How can a small binder grip a surface that mixes oily side chains with charged ones, when burying the first is usually favorable and burying the second without a partner is costly? The target here is a bacterial clan AA aspartic protease, and the binder is a nanobody. All structures and outcomes are computed rather than measured, so read every effect on binding as a prediction.

Target sequence: MGIVYSKILLKNPRLPHLAVEIDALADTGSLYLCIPKHICAKLQLDVIGEKELLLADSSVGKLPYAGPIELRFKNRVAFTGAVVLGDEVLIGAIPMEDMDLVIVPRTRTLDVNPASPDIARAILKQNRITYLVQNSEVAQ

Starting nanobody: EVQLVESGGGLVQAGESLRLSCAASGSISGADAVGWYRQPPGKQREGVAAIFPGDLKYYAESVKGRFAISKANAKNTVYLQMNSLRPEDTAVYYCKVLIGGRLYWGQGTQVTVSS

Here is the predicted structure of the unmutated complex.
Amino acid sequence: MGIVYSKILLKNPRLPHLAVEIDALADTGSLYLCIPKHICAKLQLDVIGEKELLLADSSVGKLPYAGPIELRFKNRVAFTGAVVLGDEVLIGAIPMEDMDLVIVPRTRTLDVNPASPDIARAILKQNRITYLVQNSEVAQ
Amino acid sequence: EVQLVESGGGLVQAGESLRLSCAASGSISGADAVGWYRQPPGKQREGVAAIFPGDLKYYAESVKGRFAISKANAKNTVYLQMNSLRPEDTAVYYCKVLIGGRLYWGQGTQVTVSS
Repeated sequence: MGIVYSKILLKNPRLPHLAVEIDALADTGSLYLCIPKHICAKLQLDVIGEKELLLADSSVGKLPYAGPIELRFKNRVAFTGAVVLGDEVLIGAIPMEDMDLVIVPRTRTLDVNPASPDIARAILKQNRITYLVQNSEVAQ
Repeated sequence: EVQLVESGGGLVQAGESLRLSCAASGSISGADAVGWYRQPPGKQREGVAAIFPGDLKYYAESVKGRFAISKANAKNTVYLQMNSLRPEDTAVYYCKVLIGGRLYWGQGTQVTVSS
């Protein structure tokens, strides 16, 4: 799979004038929405918890979890939090499932599920994407 | 594995109220997010309300002041009180829980608001 970037909108729903439109790296190998510290600061997000994650060097890191965030892509929206990690915005598997998005390999694009472009089919089918959650690596 | 079952939907007249419940088969204590989404006929699923850690609550602009989200951890249940209902609130309402790095959805409950 090649590198996939797509423009997304991140808003602080508690301070709606704080919004950024930014390129995000789409990566089904990662679990969470990840945002850099400077984006977290720009949106004035609260740290609402911590996540214990297995990092690329096989260490376990405790990372801030910030939110709430209103995440928008095309005609989809999610209310979620983000792990504060790295130097660019990363869309992992959870936000992709939440908004029913796919990576289209032939065009190397992030898009809404083409089988249900107007409706998120994951809820309609009541299927869940299963991930190996414990000690998952966040790609950076 | 957590299963979520919504209830409390139905047919009501504009201006009336409904209370939705979402019963979880396991603990929702420690969830990163619990909330309600809705899918109006022929439209996208959209967020309605959510609770984040620290009892931080969020509402979509279209429902602020009319809807109230709450949870009862002892009952593993999330609620949505819907007041002053309007025809545009007609939708299938879904409960969502994000816990343990997993995203869980209920089957949905229909809310229909007639004029």

Numbering runs sequentially along each chain, not by an antibody scheme. Each round makes its replacements in the parent sequence, the best nanobody up to that point.

Problem: Is Y104R, in CDR3, likely to be harmful to binding?

Solution: Yes, it is predicted to be harmful. Binder Tyr104 has no consistent contact with the target, and arginine only grazes target Gln126. An aromatic ring gives way to a flexible, positive side chain, but the contacts do not explain the decline. Tyrosine stays.

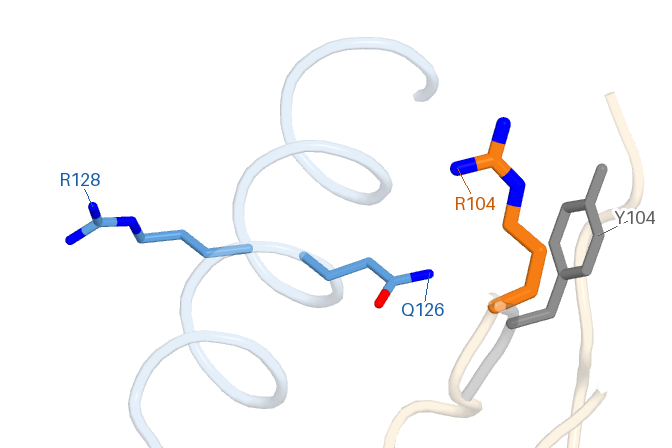
Y104R near target Gln126 and Arg128, with the old side chain in gray, the new one in orange and target residues in blue. Only one of the repeated predictions is pictured each time, with dashes for its possible hydrogen bonds; a bond that most other predictions lack is treated as absent in the text.

Problem: Is F52Y/G101D harmful or helpful?

Solution: Very harmful, according to the prediction. In the parent sequence, CDR2 Phe52 rests against target Ile48, Pro68 and Thr80, while CDR3 Gly101 skims target Leu31, Tyr32, Ile94 and Val133. The variant cannot be placed reliably on the target. Tyrosine's hydroxyl may suit the largely nonpolar patch poorly, but this round alone cannot separate the replacements. Neither is kept.

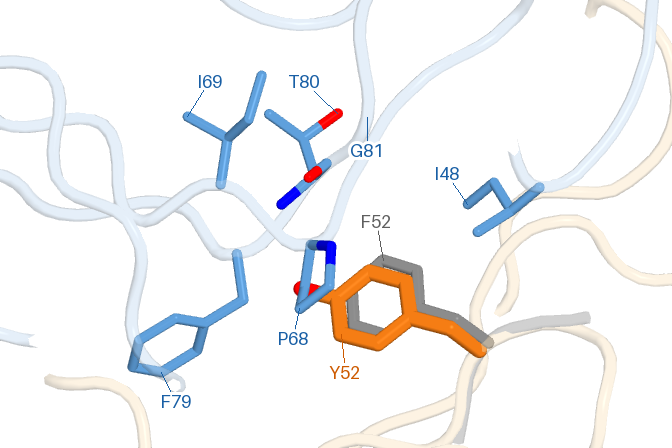
F52Y with target Ile48, Pro68, Phe79 and Thr80.

Problem: Can you tell me whether G101I/Y104E improves or worsens binding to the target?

Solution: It worsens predicted binding. Binder Ile101 presses against target Leu31 and Ile94, which glycine only brushes, and Glu104, like the tyrosine before it, finds no lasting partner. The nanobody also shifts, and its framework Trp105 loses contact with target Ile123. New local packing may come at a cost elsewhere, although either replacement could be responsible. Both are dropped.

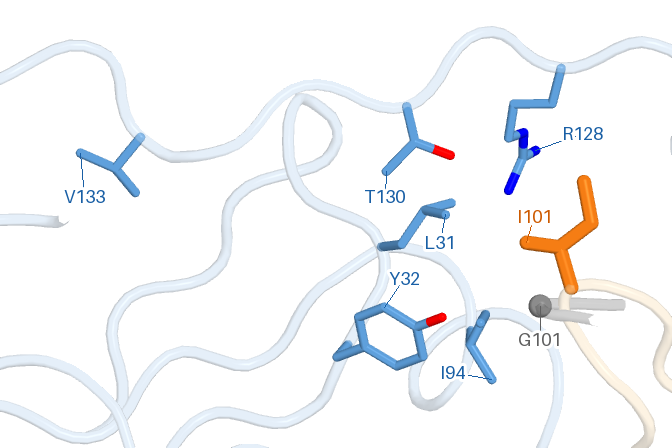
G101I with target Leu31, Tyr32, Ile94 and Val133.

Problem: Is G101D on its own likely to be harmful to binding?

Solution: No, it is predicted to be neutral. Where glycine makes only light contact, binder Asp101 lies against target Leu31 and hydrogen-bonds to target Tyr32. Meanwhile, binder Gln39 loses its packing with target Ile119, perhaps offsetting the gain. The parent sequence keeps glycine, and the result points to F52Y as the likelier cause of the large decline with F52Y/G101D.

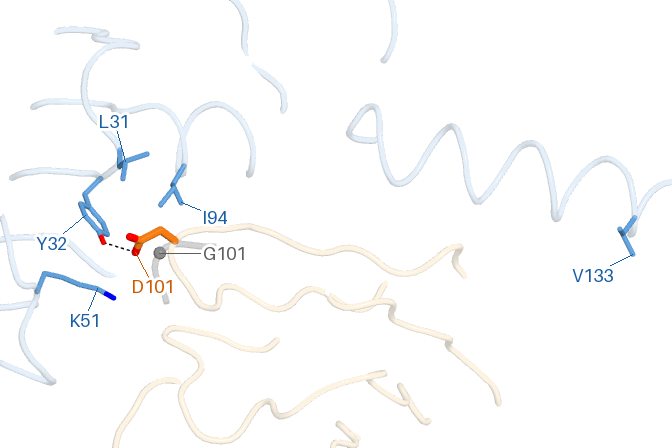
G101D with target Leu31, Tyr32, Lys51 and Ile94.

Problem: Is F52P harmful or helpful?

Solution: Severely harmful, in the model. No dependable bound arrangement emerges. Proline removes the aromatic ring that covers target Ile48, Pro68 and Thr80, and it also constrains the backbone, so lost packing or a distorted CDR2 could account for the result. Binder Phe52 stays.

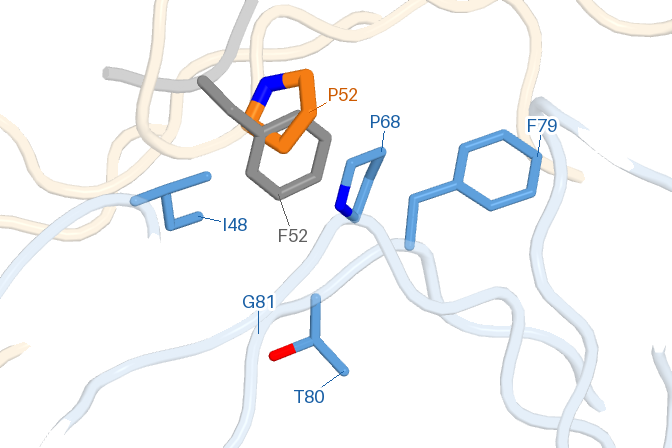
F52P laid onto the earlier design's pose, with target Ile48, Pro68, Phe79 and Thr80.

Problem: Does G54L/L56I, in CDR2, improve or worsen binding?

Solution: It improves predicted binding. Binder Gly54 has no regular partner, whereas Leu54 reaches target Ile48. Binder Ile56 retains leucine's contact with target Arg14 and adds target Ile48 and Pro68. Fuller burial of this nonpolar patch is a plausible reason, though neither replacement can be credited alone. Both enter the parent sequence.

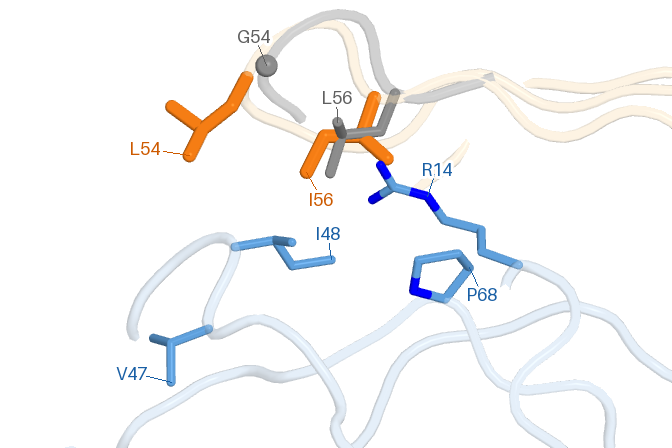
G54L/L56I with target Arg14, Val47, Ile48 and Pro68.

Problem: Is F52S likely to be harmful to binding?

Solution: Yes, and the predicted harm is large. Binder Phe52 now nestles against target Ile48, Pro68, Phe79 and Thr80, while the serine variant has no trustworthy placement. A small polar side chain probably cannot fill this space. Since serine lacks proline's rigidity, loss of the aromatic ring is the simpler explanation for both results. Phenylalanine is retained.

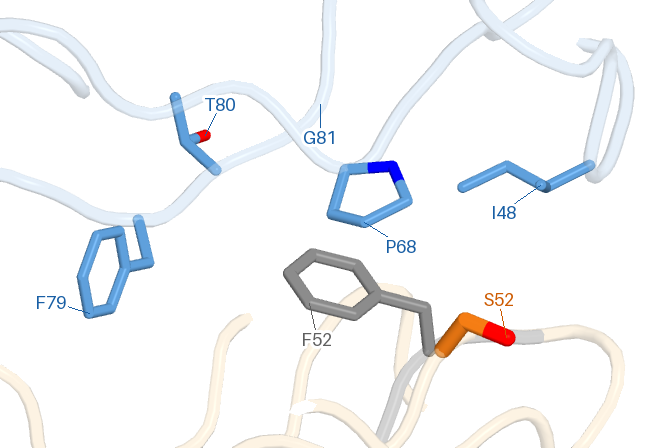
F52S laid onto the earlier design's pose, with target Ile48, Pro68, Phe79 and Thr80.

Problem: Is L103H/Y104D, in CDR3, harmful or helpful?

Solution: Strongly harmful, by prediction. Binder Leu103 lies along target Glu97 and Asp98, and Tyr104 still has no stable contact. How the variant would sit is uncertain. Histidine may spoil leucine's fit, or the new aspartate may be repelled by this acidic stretch of the target, but the pair leaves the cause open. The parent sequence is unchanged.

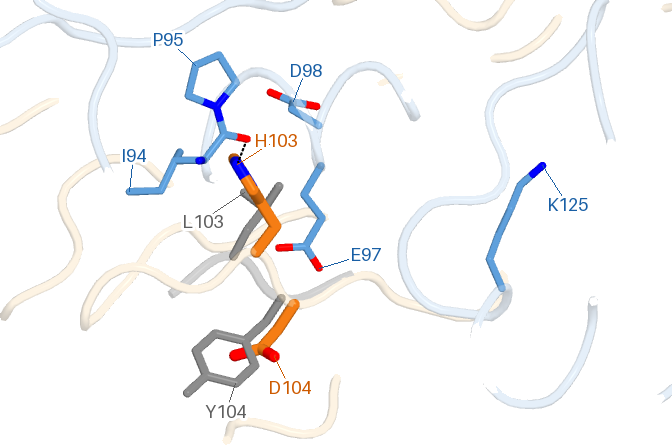
L103H/Y104D with target Ile94, Glu97, Asp98 and Lys125.

Problem: Can you tell me whether A33I, in CDR1, improves or worsens binding?

Solution: It improves modelled binding. Binder Ala33 makes no sustained contact, but the longer isoleucine meets target Thr80, which binder Phe52 also touches. It probably fills space beside existing packing, and threonine's methyl group suits a nonpolar neighbor. Elsewhere, binder Gln44 trades target Asn75 for target Ile119. A33I is carried forward.

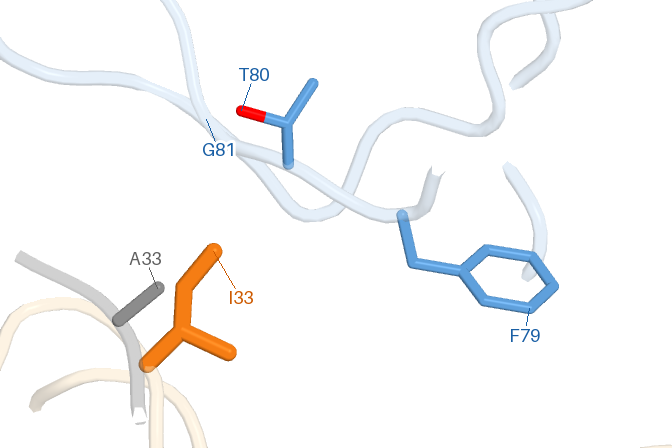
A33I with target Phe79, Thr80 and Gly81.

Problem: Is Y58A, in CDR2, likely to be harmful to binding?

Solution: No, it is predicted to be beneficial. Binder Tyr58 contacts target Pro13 and Phe79. Alanine, although much smaller, keeps these and adds target Pro68 as the nanobody repositions. In the framework, binder Tyr37 gains packing with target Ala78, while binder Gln44 returns to target Asn75 and hydrogen-bonds to target Arg76. Removing the bulky ring may let the whole face settle more snugly. Y58A joins the parent sequence.

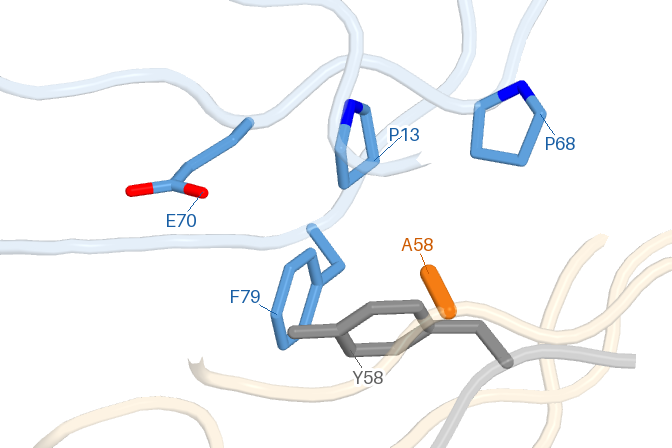
Y58A with target Pro13, Pro68, Glu70 and Phe79.

Problem: Is G100D, in CDR3, harmful or helpful?

Solution: Neither, the prediction suggests. Binder position 100 has no persistent target contact as glycine or as aspartate. The added charge presumably stays in water, where it costs and contributes little. Glycine remains.

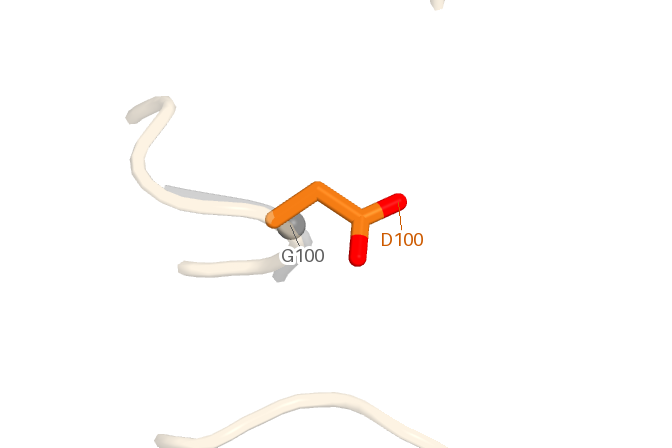
G100D, with no target residue close enough to be drawn.

Problem: Does F52L improve or worsen binding to the target?

Solution: It greatly worsens predicted binding. Binder Leu52 still reaches target Ile48 and Pro68, but loses phenylalanine's contacts with target Phe79 and Thr80. Being hydrophobic thus seems insufficient: the broad, flat ring appears to span the patch in a way that a shorter, branched chain cannot. The replacement is discarded.

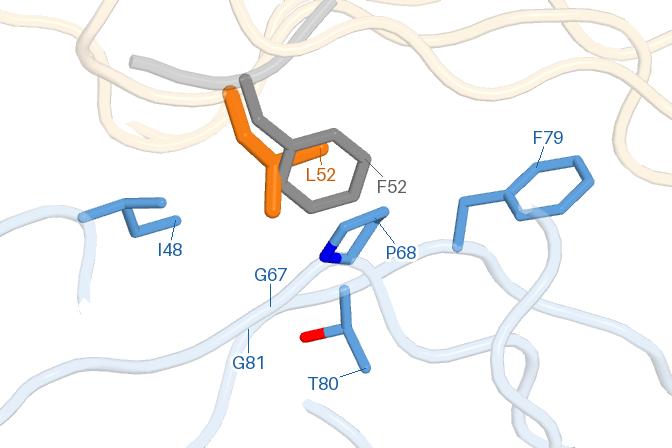
F52L with target Ile48, Pro68, Phe79 and Thr80.

Problem: Is K57T, in CDR2, likely to be harmful to binding?

Solution: No, its computed effect is neutral. Binder Lys57 only brushes target Arg14, and threonine makes similarly faint contact with target Arg14 and Pro68. Removing a positive charge near arginine could in principle help, but this position seems too peripheral for it to matter. Lysine stays.

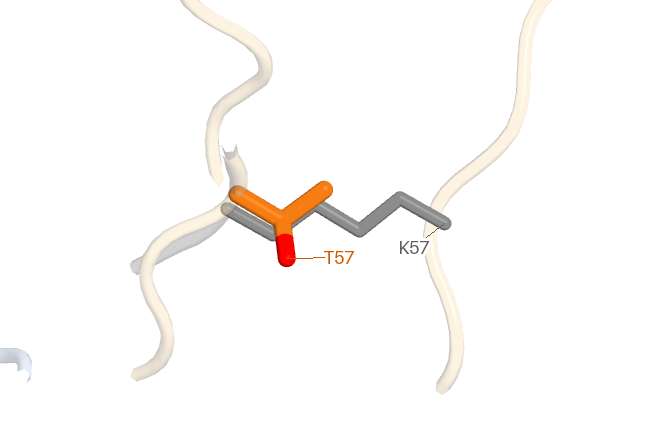
K57T, with no target residue near enough to appear.

Problem: Is D32M, in CDR1, harmful or helpful?

Solution: Very harmful, in the prediction. Binder Asp32 forms a salt bridge with target Lys51 and leans on target Tyr65. Methionine lies against both, but has no charge to pair with the lysine, and the nanobody shifts. Nonpolar contact apparently cannot stand in for this ion pair. The parent sequence keeps aspartate.

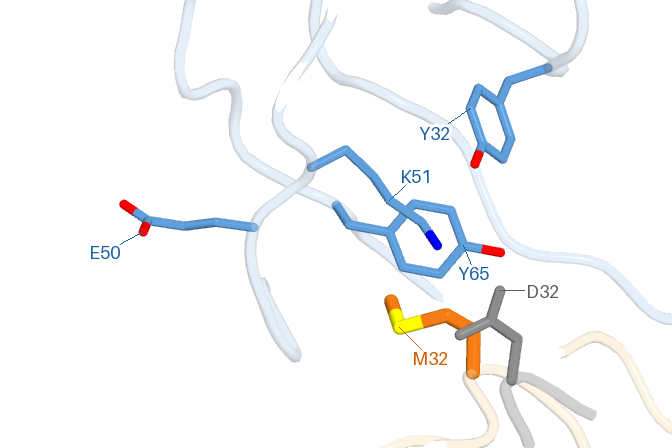
D32M with target Tyr32, Glu50, Lys51 and Tyr65.

Problem: Can you tell me whether I99A/G100D improves or worsens binding?

Solution: Neither; it looks neutral in the model. These CDR3 positions make no regular target contact before or after, which may be why trimming one and charging the other matters little. Binder Asp32 loses its packing with target Tyr65 at no evident cost, consistent with its salt bridge being the more important interaction. The pair is not adopted.

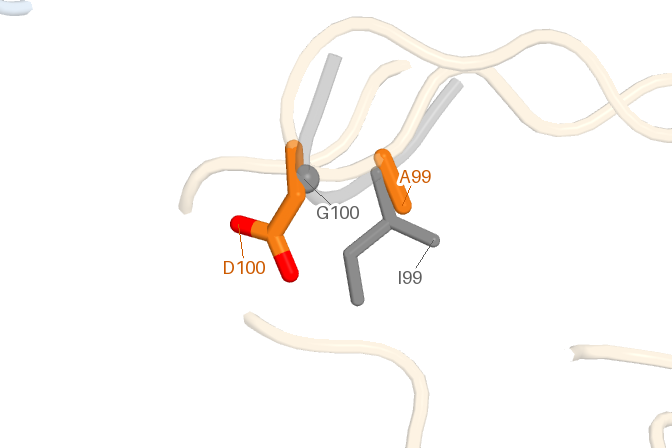
I99A/G100D, with no target residue close enough to be shown.

Problem: Is G101A likely to be harmful to binding?

Solution: No, it is expected to be neutral. Like glycine, binder Ala101 merely skims target Leu31, Tyr32 and Ile94, so the added methyl group seems to bury little. Binder Arg45 and Trp105 gain packing with target Ile123, yet these contacts bring no clear predicted benefit. Glycine is retained.

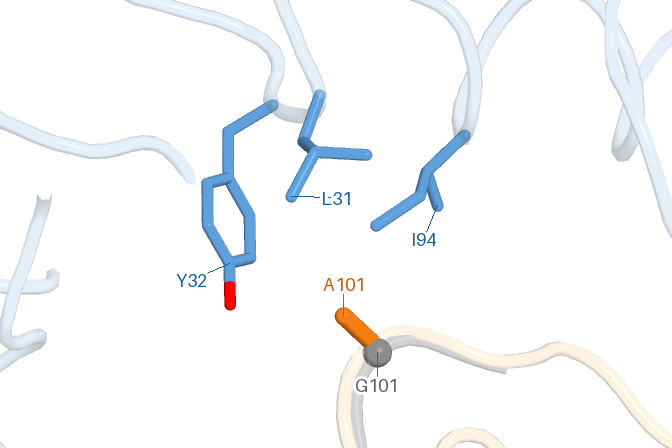
G101A with target Leu31, Tyr32 and Ile94.

Problem: Is Y59K, in CDR2, harmful or helpful?

Solution: Neither, as modelled. Binder Tyr59 has only glancing contact with target Phe79, and so does lysine. Exchanging a ring for a charged chain is probably tolerated because little of either is buried against the target. The parent sequence stands.

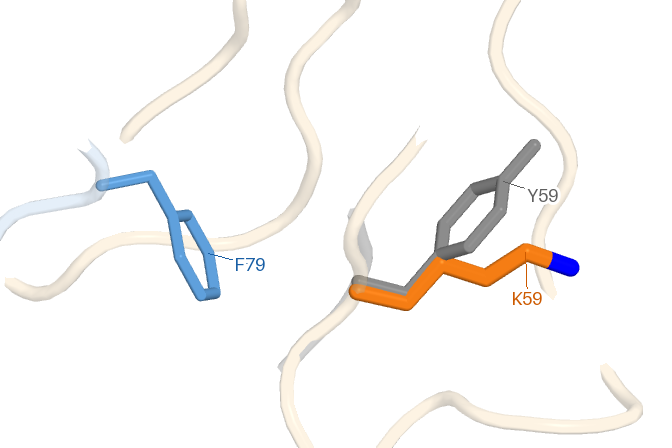
Y59K with target Phe79.

The best design overall carries A33I/G54L/L56I/Y58A. It is predicted to bind far better than the starting nanobody, and its interface is modelled with confidence.

Final nanobody: EVQLVESGGGLVQAGESLRLSCAASGSISGADIVGWYRQPPGKQREGVAAIFPLDIKAYAESVKGRFAISKANAKNTVYLQMNSLRPEDTAVYYCKVLIGGRLYWGQGTQVTVSS

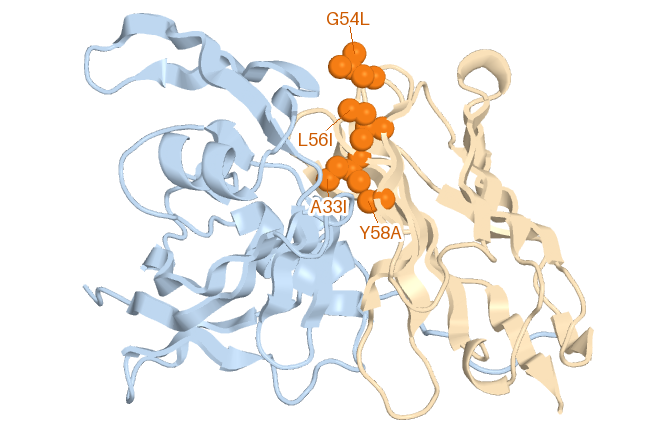
The whole final complex, with the target in pale blue, the binder in pale orange and the side chains that differ from the start as orange spheres.

What does this target want from a binder? The predictions favor closely fitted nonpolar packing over target Ile48, Pro68, Phe79 and Thr80, with binder Phe52 spanning the patch. Around it, they favor isoleucine at binder position 33, reaching target Thr80, and a small alanine at 58, against target Pro13, Pro68 and Phe79. Binder Leu54 and Ile56 are favored as a pair, although in the final model only Ile56 keeps steady contact, with target Arg14 and Pro68.

The predictions also favor a negative charge at binder position 32, opposite target Lys51. Binder Lys96 forms a salt bridge with target Asp98, binder Tyr37 hydrogen-bonds to that aspartate, and both hydrogen-bond to the backbone of target Phe79. Binder Leu98 covers target Ile94, and binder Leu103 lies along target Glu97 and Asp98. These supporting residues help form the modelled interface, though none is tested alone.

What should be avoided? The predictions weigh most heavily against shrinking binder Phe52, probably against adding a hydroxyl to it, against exchanging Asp32 for a nonpolar residue, and against L103H/Y104D. Every variant with a charge at binder position 104 also fares worse, though only arginine is tested alone. The replacements tried at binder positions 57, 59, 99 and 100, and alanine or aspartate at 101, are tolerated but offer no predicted gain.